Improving a Modeled Antibody Against a Streptomyces WYL Domain, One Mutant at a Time

The target is a WYL domain-containing protein from unclassified Streptomyces, and the sequence shown may be only one domain of it. WYL domains are common in bacterial transcription regulators.

Target sequence: MSPKGWPVFGPFATDTEEIVAGWAKQLPYSDVRQLAHAIDTGEAVTVDYVATSGNRTLRTLSRLVLDPPHLEAWCHLRDAERVFTLSRIHGVMPG

The binder is an antibody Fv, a heavy-chain and a light-chain variable domain. Residues are numbered sequentially along each chain.

Starting design: VH: QVQLVQSGAEVKKPGSSVKVSCKASGYTSRYSTMNWVRQAPGQGLEWMGEIDPKSGDTYYNEKFKAKATITADKSTSTAYMELSSLRSEDTAVYYCARSIGIRRRYLRYWGQGTTVTVSS VL: DIQMTQSPSSLSASVGDRVTITCRASQDIDDYLNWYQQKPGKAPKLLIYYADLLTSGVPSRFSGSGSGTDFTFTISSLQPEDIATYFCQQGEDLPWTFGGGTKVEIK

Folding the sequences together gives this model.
């Protein structure tokens, strides 16, 4: 495995993985794969997010819409749709 | 690489109807709708309505509800808008536009427009 | 329906000037205000959504701000290719409605 768990021998498993990887270069492959899966399926996911203010929070997100450099989602912390910058996501966990 | 390609310009007589098509490619949003927007000559933009291509559910601007019928064919990724009982006031450019937000609040991708001219 | 009042209806400015366009909603629309650019003979193009978010590929000289009822669109240094009509659009409540547009020209 390369640094951050990136595949050494092949392309990404999905187009969504490739896009997420390109815009969220701070994420290891396992996190890229999990976020891409949530985008493709609509399933919930929890992200570790650093806002422009510098505040760091865990955000449980559903109904994900990928439009780089952004990710729009229903944010369960705020009970509202919110837009996230892909390069500010620093961890991805199951929802 | 979302593309929306619309059918060509139409010249119609009053009282007739026209059906404009909009073929979509390259989008992946689960929550997207196809929207229709009118622009009369020298005027601004008016939202006419939308269709969810997965369910076929529609929502119309009341101003256009009696004029326009919006449909979709999932097998060809094509949306349609039919305008009935055409009058000279229906002369406009008609755009299709694809929303991608989870609440469909913004029109991310636009077709090139179809000019419909109604003259006697 | 939510009415959008856009001003000015037209403006003329020099290359390099700061250009400001305003949009006012008839009721609170939170930050659900979008900005489109329409060049002559072309379809509108989304530049900014949710008041201040730039779509991919939009130059950084374009910006937006505001919330509630009062919104501002700014071109920090006008370029010749920015000649267009600009429209705001509210996304708070159906039917979606647009401002009347602002035609931007070069002196």
């Amino acid at each position: 495995m390369s640094p951050k768990g990136w595949p050494v021998f092949g392309p990404f498993a999905t187009d969504t993985e490739e896009i997420v990887a390109g815009w969220a270069k701070q994420l290891p492959y396992s996190d890229v794969r999990q976020l891409a899966h949530a985008i493709d399926t609509g399933e919930a996911v929890t992200v570790d997010y650093v806002a422009t203010s510098g505040n760091r929070t865990l955000r449980t997100l559903s109904r994900l819409v990928l439009d780089p450099p952004h990710l729009e989602a229903w944010c369960h912390l705020r009970d509202a749709e919110r837009v996230f910058t892909l390069s500010r996501i620093h961890g991805v966990m199951p929802g | 690489q979302v593309q929306l390609v619309q059918s060509g310009a139409e010249v119609k007589k009053p009282g007739s109807s026209v059906k404009v098509s909009c073929k979509a490619s390259g989008y992946t949003s689960r929550y997207s709708t196809m929207n229709w927007v009118r622009q009369a000559p020298g005027q601004g933009l008016e939202w006419m309505g939308e269709i969810d291509p997965k369910s076929g559910d529609t929502y119309y601007n009341e101003k256009f509800k009696a004029k326009a019928t919006i449909t979709a064919d999932k097998s060809t990724s094509t949306a349609y808008m039919e305008l009935s009982s055409l009058r000279s006031e229906d002369t406009a450019v008609y755009y299709c536009a694809r929303s991608i937000g989870i609440r469909r609040r913004y029109l991310r991708y636009w077709g090139q427009g179809t000019t419909v001219t109604v003259s006697s | 329906d939510i009415q959008m009042t856009q001003s000015p209806s037209s403006l003329s400015a020099s290359v390099g000037d700061r250009v400001t366009i305003t949009c006012r909603a008839s009721q609170d629309i939170d930050d659900y205000l979008n900005w489109y650019q329409q060049k002559p003979g072309k379809a509108p193009k989304l530049l900014i959504y949710y008041a201040d978010l730039l779509t991919s590929g939009v130059p950084s000289r374009f910006s937006g701000s505001g919330s509630g009822t009062d919104f501002t669109f700014t071109i920090s240094s006008l370029q010749p290719e920015d000649i267009a009509t600009y429209f705001c659009q509210q996304g708070e409540d159906l039917p979606w409605t647009f401002g009347g547009g602002t035609k931007v020209e070069i002196k």

Every structure and every verdict on binding below is computed from a modeled interface; none is measured.

The site mixes two characters. Acidic target residues D67, E72 and E81 offer negative charge, while V65, L66, V83, W23 and W74 offer greasy surface; R63 and H70 lie among them. In the starting model, heavy-chain CDR-H3 covers the center: I102 sits among R63, E72, A73, W74 and E81, R105 pairs with E81, and R108 pairs with D67. Light-chain Y49, Y50 and L53 reach H70, E72 and V83. Each mutant is compared with the parent, the best design so far.

1. The first mutant carries I to V at heavy-chain position 102, in CDR-H3. The replacement is predicted to destabilize the complex severely, so the parent stays. In the parent, I102 nestles against R63, E72, A73, W74 and E81, and its backbone hydrogen-bonds to E72. With V102 the model finds no placement it trusts, so no new contacts can be read. Valine is greasy too but smaller, and probably fills this central spot less well.

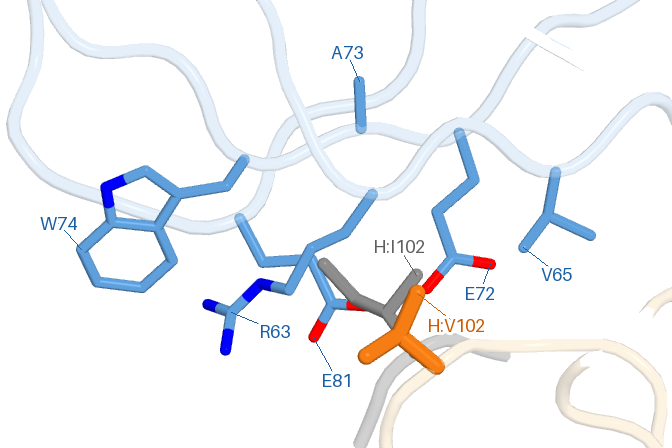
Heavy-chain I102V, with the old side chain in gray, the new one in orange, and target residues R63, V65, E72, A73, W74 and E81 in blue. Throughout, dashed lines are the polar contacts of just the one model drawn; the text goes by what most predictions agree on, which may be fewer bonds.

2. Next comes Y to R at heavy-chain position 106, also in CDR-H3. This mutant outperforms the parent in silico and becomes the new parent. Y106 makes a hydrogen bond to E72; R106 instead forms salt bridges with both D67 and E72. A positive side chain between two acids is a likely reason for the gain. Elsewhere, heavy-chain R30 now rests against G42, while R103 and R105 lose some packing against E81.

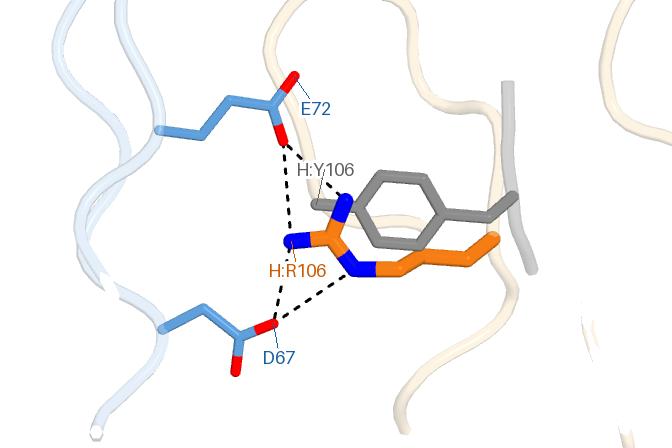
Heavy-chain Y106R beside target residues D67 and E72.

3. L to F at light-chain position 54, in CDR-L2, is the next replacement. It is favored by the calculation, and F54 stays in the parent. The contacts do not explain why: both the old leucine and the new phenylalanine only graze P69 and H70 at the edge of the site, and no other contact changes.

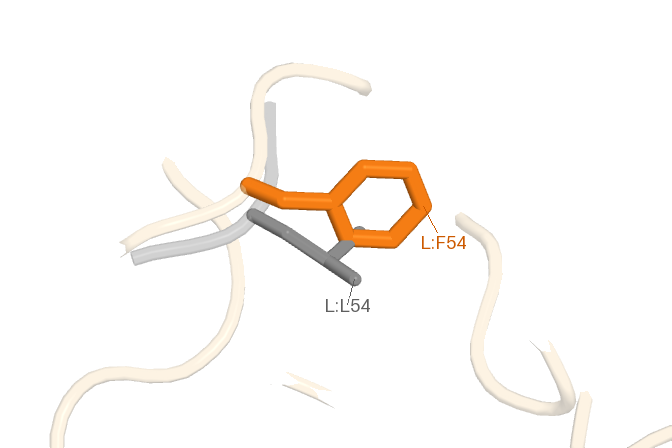
Light-chain L54F, with no target residue close enough to be drawn.

4. The following mutant returns to heavy-chain position 106, taking R to N. It is much less likely to bind, by the model, and is dropped. The parent's R106 holds salt bridges to D67 and E72; with N106 the predicted complex has no dependable arrangement. Asparagine is polar but short and uncharged, so it presumably cannot replace arginine's attraction to the two acids.

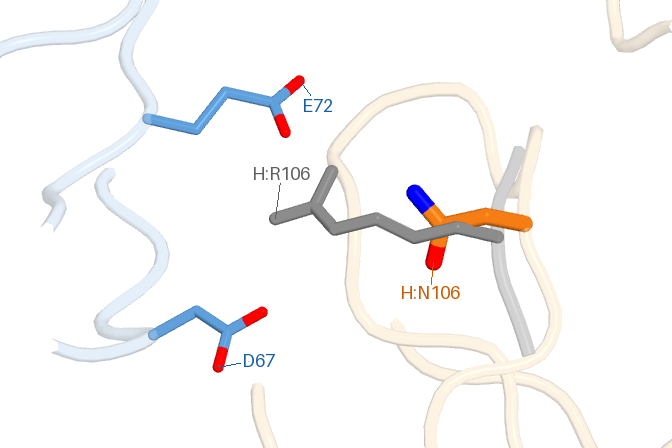
Heavy-chain R106N beside target residues D67 and E72.

5. Y to H at light-chain position 49, a framework residue at the interface, underperforms in silico, and the parent is kept. Y49 hydrogen-bonds to H70, whereas H49 has only marginal contact with D67 and H70. Light-chain Y50 gains contacts with E72 and E81, but heavy-chain I100 and I102 lose their hold on V65, and I102 also loses E81. The smaller histidine ring may simply not preserve tyrosine's bond.

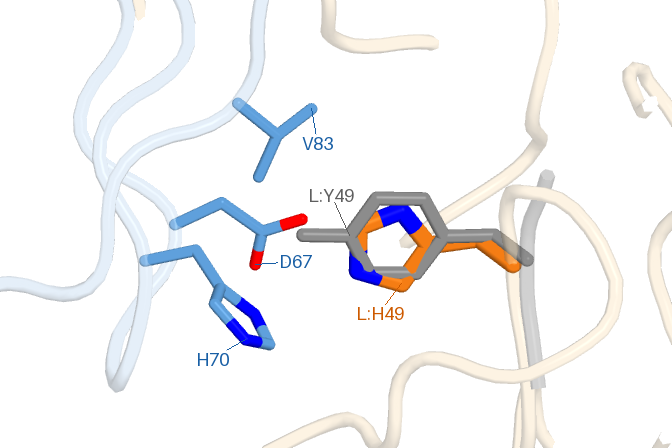
Light-chain Y49H near target residues D67, H70 and V83.

6. At light-chain position 32, in CDR-L1, Y is changed to S. The calculation disfavors this mutant, and Y32 remains. The tyrosine only lightly meets E81 in this parent, and the serine makes no lasting contact. Heavy-chain Y27, R30 and R103 pick up contacts with T16, D40 and E81, yet I102 loses V65, W74 and its backbone bond to E72. Removing a large aromatic side chain probably leaves this edge less well filled.

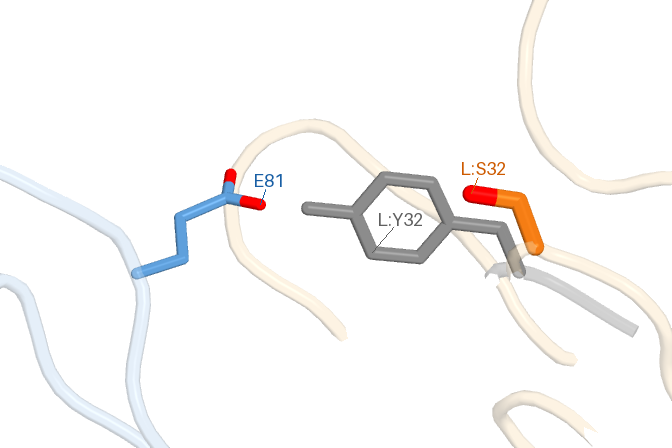
Light-chain Y32S near target residue E81.

7. R to Q at heavy-chain position 108, near the end of CDR-H3, is predicted to destabilize the complex strongly, and the parent stands. R108 forms a salt bridge with D67; Q108 keeps no stable contact with the target. New contacts from heavy-chain R103 and light-chain Y50 to E81 do not make up for it. Glutamine is polar but neutral, so the loss of charge pairing is the likely cost.

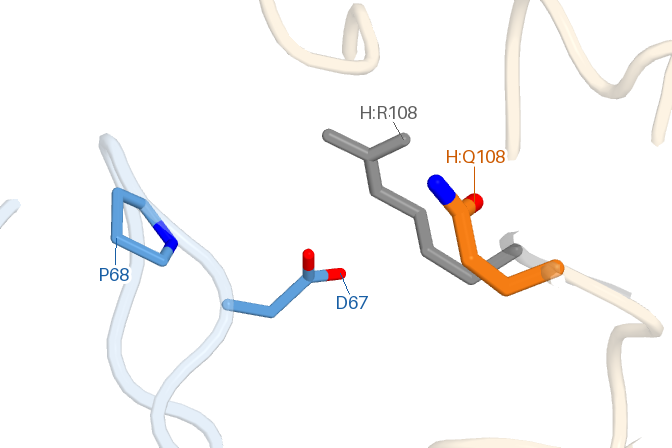
Heavy-chain R108Q near target residues D67 and P68.

8. Here heavy-chain position 103 in CDR-H3 goes from R to N. The model scores this mutant about level with its parent, so the replacement is not adopted. In this parent, R103 lies near the target's R63, a pairing of like charges, while N103 hydrogen-bonds to E81. Relief from that repulsion and the loss of a positive charge near an acidic site may roughly cancel.

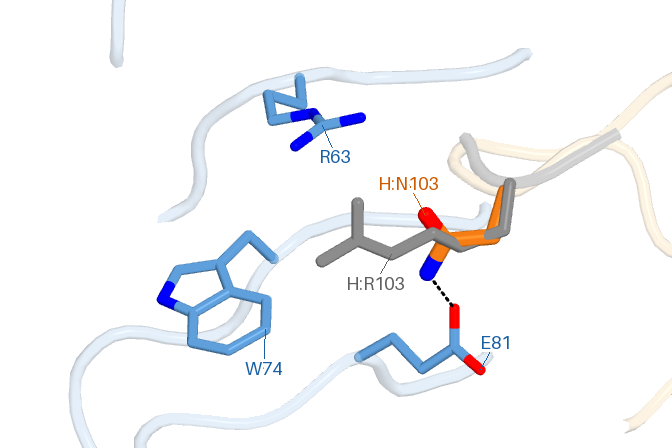
Heavy-chain R103N near target residues R63, W74 and E81.

9. Two replacements arrive together: S to R at heavy-chain position 29, in CDR-H1, and L to D at light-chain position 53, in CDR-L2. The pair is less likely to bind, by the model, and neither is kept. R29 gains packing against L66 and a hydrogen bond to its backbone, where S29 had only a faint contact with V65. D53 still lies against V83 but loses H70, and heavy-chain I102 loses V65. A charged aspartate suits greasy V83 poorly, which may contribute, but the pair does not show which replacement is at fault.

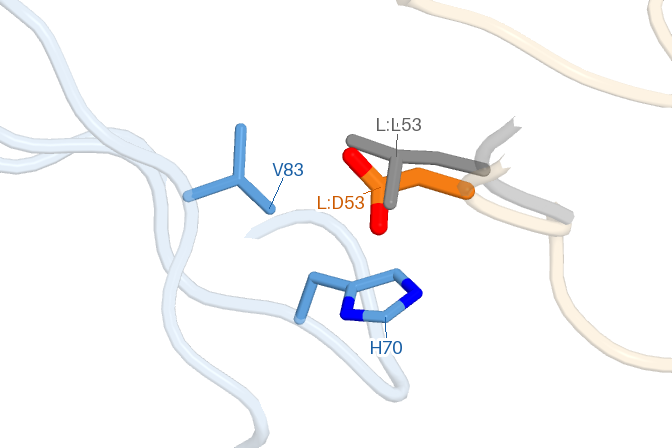
Light-chain L53D near target residues H70 and V83.

10. Heavy-chain position 106 is tested again, now R to Q. This mutant underperforms by a wide margin in silico, and R106 stays. The salt bridges to D67 and E72 have no visible successor, because the model again reaches no trustworthy pose. Glutamine is longer than asparagine but equally neutral, which suggests that charge matters here.

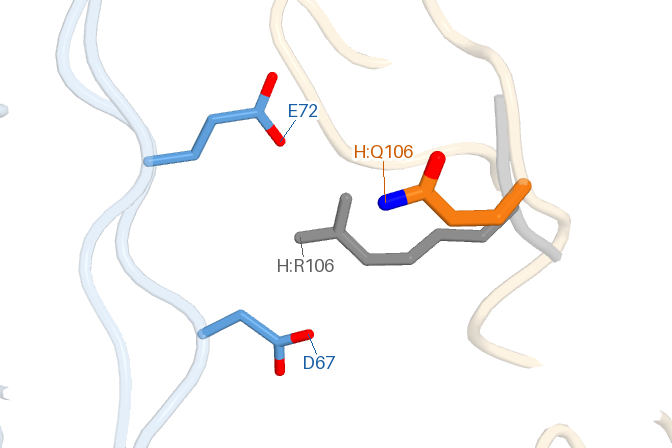
Heavy-chain R106Q beside target residues D67 and E72.

11. This mutant combines T to N at heavy-chain position 28, in CDR-H1, with I to V at heavy-chain position 102. Together they are predicted to stabilize the complex, and both enter the new parent. Position 28 has no steady target contact before or after. V102 keeps the backbone bonds to R63 and E72 that I102 makes in this parent, and trades packing on V65 and W74 for packing on E72 and A73. Heavy-chain Y31 also gains L64, and light-chain Y50 gains packing on E72. Valine at 102 fails alone in the starting design, so its effect seems to depend on its surroundings; the share due to N28 is unknown.

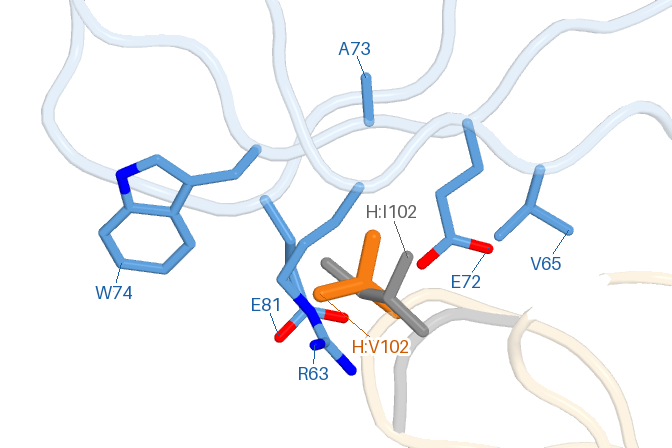
Heavy-chain I102V near target residues R63, V65, E72, A73, W74 and E81.

12. G to M at heavy-chain position 101, in CDR-H3, follows. The calculation disfavors it heavily, and G101 is retained. The glycine scarcely meets V65 and E72, whereas M101 packs against both, and heavy-chain R104 gains a salt bridge with E81. Yet neighboring V102 loses its contacts with R63, and Y31 loses L64. A bulky side chain in place of none probably disturbs the loop more than its own contacts repay.

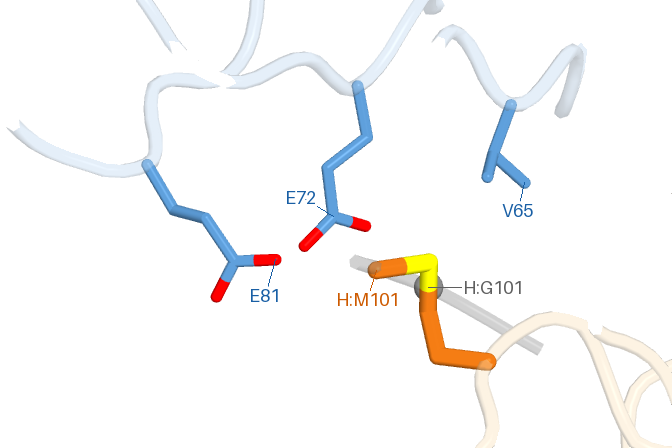
Heavy-chain G101M near target residues V65, E72 and E81.

13. At heavy-chain position 105, in CDR-H3, R is replaced by K. The mutant is far less likely to bind, by the model, so the parent is unchanged. R105 makes a salt bridge with E81; K105, though also positive, holds no steady contact. Y31, I100 and V102 lose contacts with L64, V65 and R63 as well. Positive charge alone appears insufficient here, perhaps because lysine's head group is smaller than arginine's.

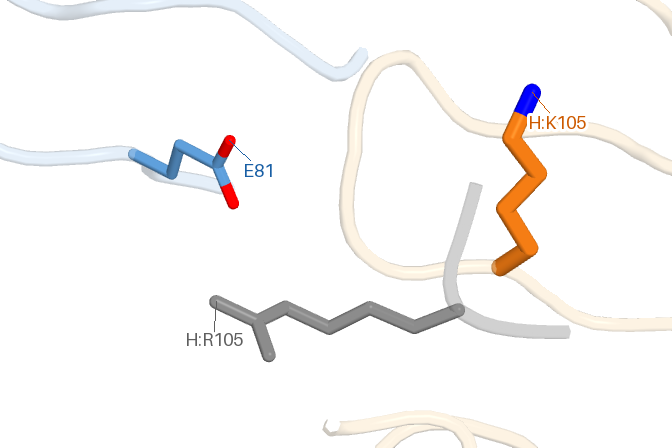
Heavy-chain R105K near target residue E81.

14. Y to S at light-chain position 32 is tried again in the newer parent. It is once more predicted to destabilize the complex, and Y32 stays. Y32 now packs firmly on E81, and S32 reaches nothing steadily. Heavy-chain R103 and R104 gain bonds to E81, but V102 loses both backbone bonds, to R63 and E72. As before, serine is likely too small to fill tyrosine's place.

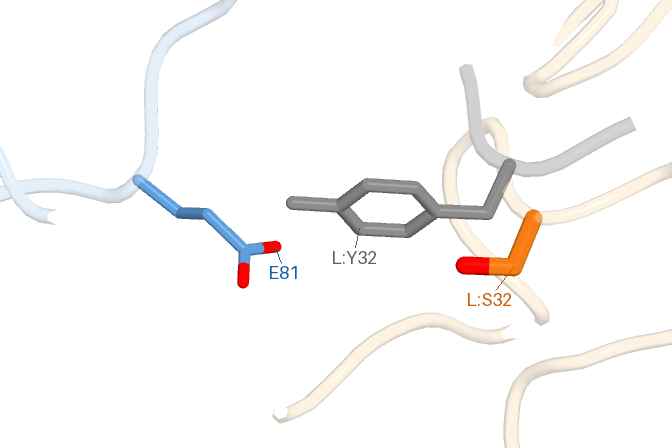
Light-chain Y32S in the newer parent, near target residue E81.

15. Two earlier changes are reversed together: V to I at heavy-chain position 102 and F to L at light-chain position 54. The double mutant underperforms its parent in silico and is set aside. I102 regains V65 and W74 but loses its backbone bond to R63 and its packing on A73. L54, like F54, only skims P69 and H70. Heavy-chain Y31 loses L64, and light-chain S56 loses W23. The contacts do not divide the penalty between the two replacements.

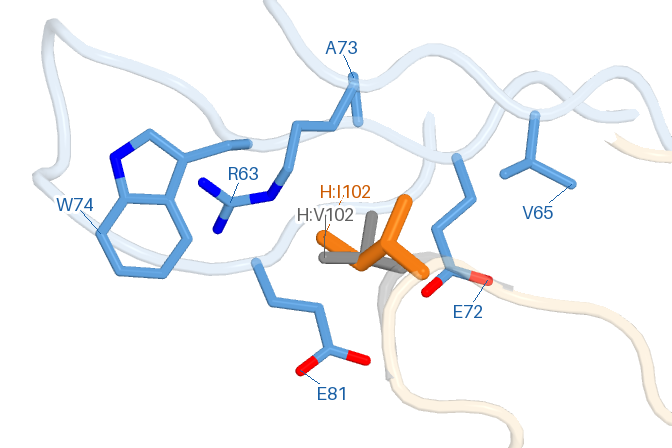
Heavy-chain V102I near target residues R63, V65, E72, A73, W74 and E81.

16. Heavy-chain position 103 now changes from R to P. The model expects a large loss, and R103 remains. In this parent R103 forms a salt bridge with E81, while P103 has only slight contact there. V102 also gives up its backbone bond to R63 and its packing on A73 and E81. Proline is uncharged and rigid, so it probably removes the charge pairing and may strain the loop.

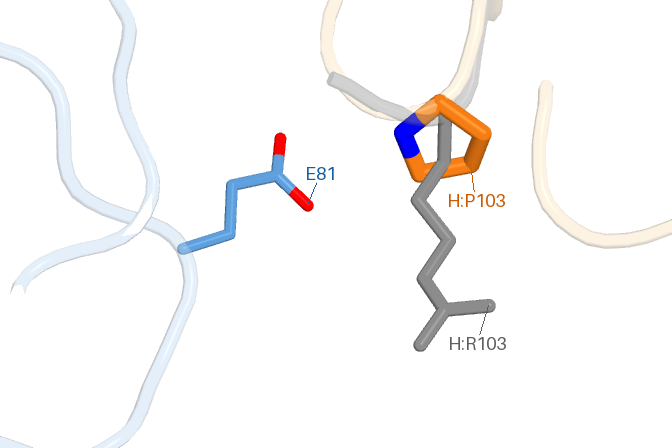
Heavy-chain R103P near target residue E81.

17. The last mutant pairs R to I at heavy-chain position 30, in CDR-H1, with D to N at heavy-chain position 57, in CDR-H2. By the calculation it neither gains nor loses appreciably, so the parent is kept. R30 hydrogen-bonds to the backbone of D40 and T41 and packs on T41 and G42; I30 packs only on D40. Position 57 has no steady contact in either form, and light-chain Y32 loses E81. Why these losses cost so little is not clear from the contacts.

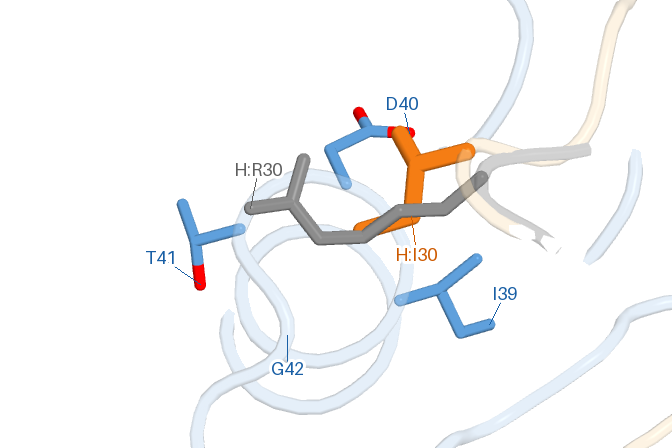
Heavy-chain R30I near target residues I39, D40, T41 and G42.

The overall best is therefore the parent set by mutant 11, carrying heavy-chain T28N, I102V and Y106R and light-chain L54F. It is predicted to bind far better than the starting design, with a confidently modeled interface.

Final design: VH: QVQLVQSGAEVKKPGSSVKVSCKASGYNSRYSTMNWVRQAPGQGLEWMGEIDPKSGDTYYNEKFKAKATITADKSTSTAYMELSSLRSEDTAVYYCARSIGVRRRRLRYWGQGTTVTVSS VL: DIQMTQSPSSLSASVGDRVTITCRASQDIDDYLNWYQQKPGKAPKLLIYYADLFTSGVPSRFSGSGSGTDFTFTISSLQPEDIATYFCQQGEDLPWTFGGGTKVEIK

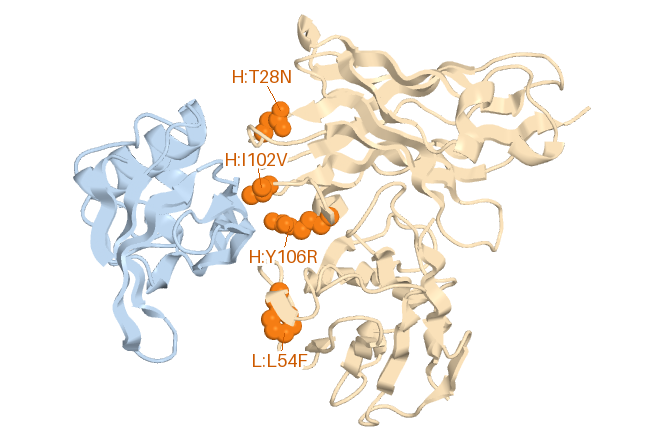
The whole final complex, with the target in pale blue, the binder in pale orange, and the side chains that differ from the start as orange spheres.

What does this target want from a binder? Above all, the predictions favor arginines in CDR-H3 facing its acidic residues. Heavy-chain R106 bridges D67 and E72, and neutral N or Q there is strongly disfavored. R108 pairs with D67, and Q fails. R105 pairs with E81, and even K fails. Position 103 is more forgiving: N is about neutral in an earlier parent, but P is heavily disfavored in a later one.

Between these charges, heavy-chain position 102 needs a compact greasy side chain, with the choice between I and V depending on the rest of the design. Next to it, position 101 is best left as glycine, since methionine costs far more than its added contacts return.

On the light chain, the predictions favor aromatic tyrosines at 32 and 49; S at 32 loses twice, and H at 49 loses once. F at 54 helps when tested alone, for reasons the contacts leave open. Aspartate at 53 is a doubtful choice near V83, though it was tested only alongside another replacement. Heavy-chain positions 30 and 57 seem tolerant, but only as a pair.

The broad lesson is to match charge with charge, keep the center greasy and compact, and avoid treating extra contacts as proof of a better design.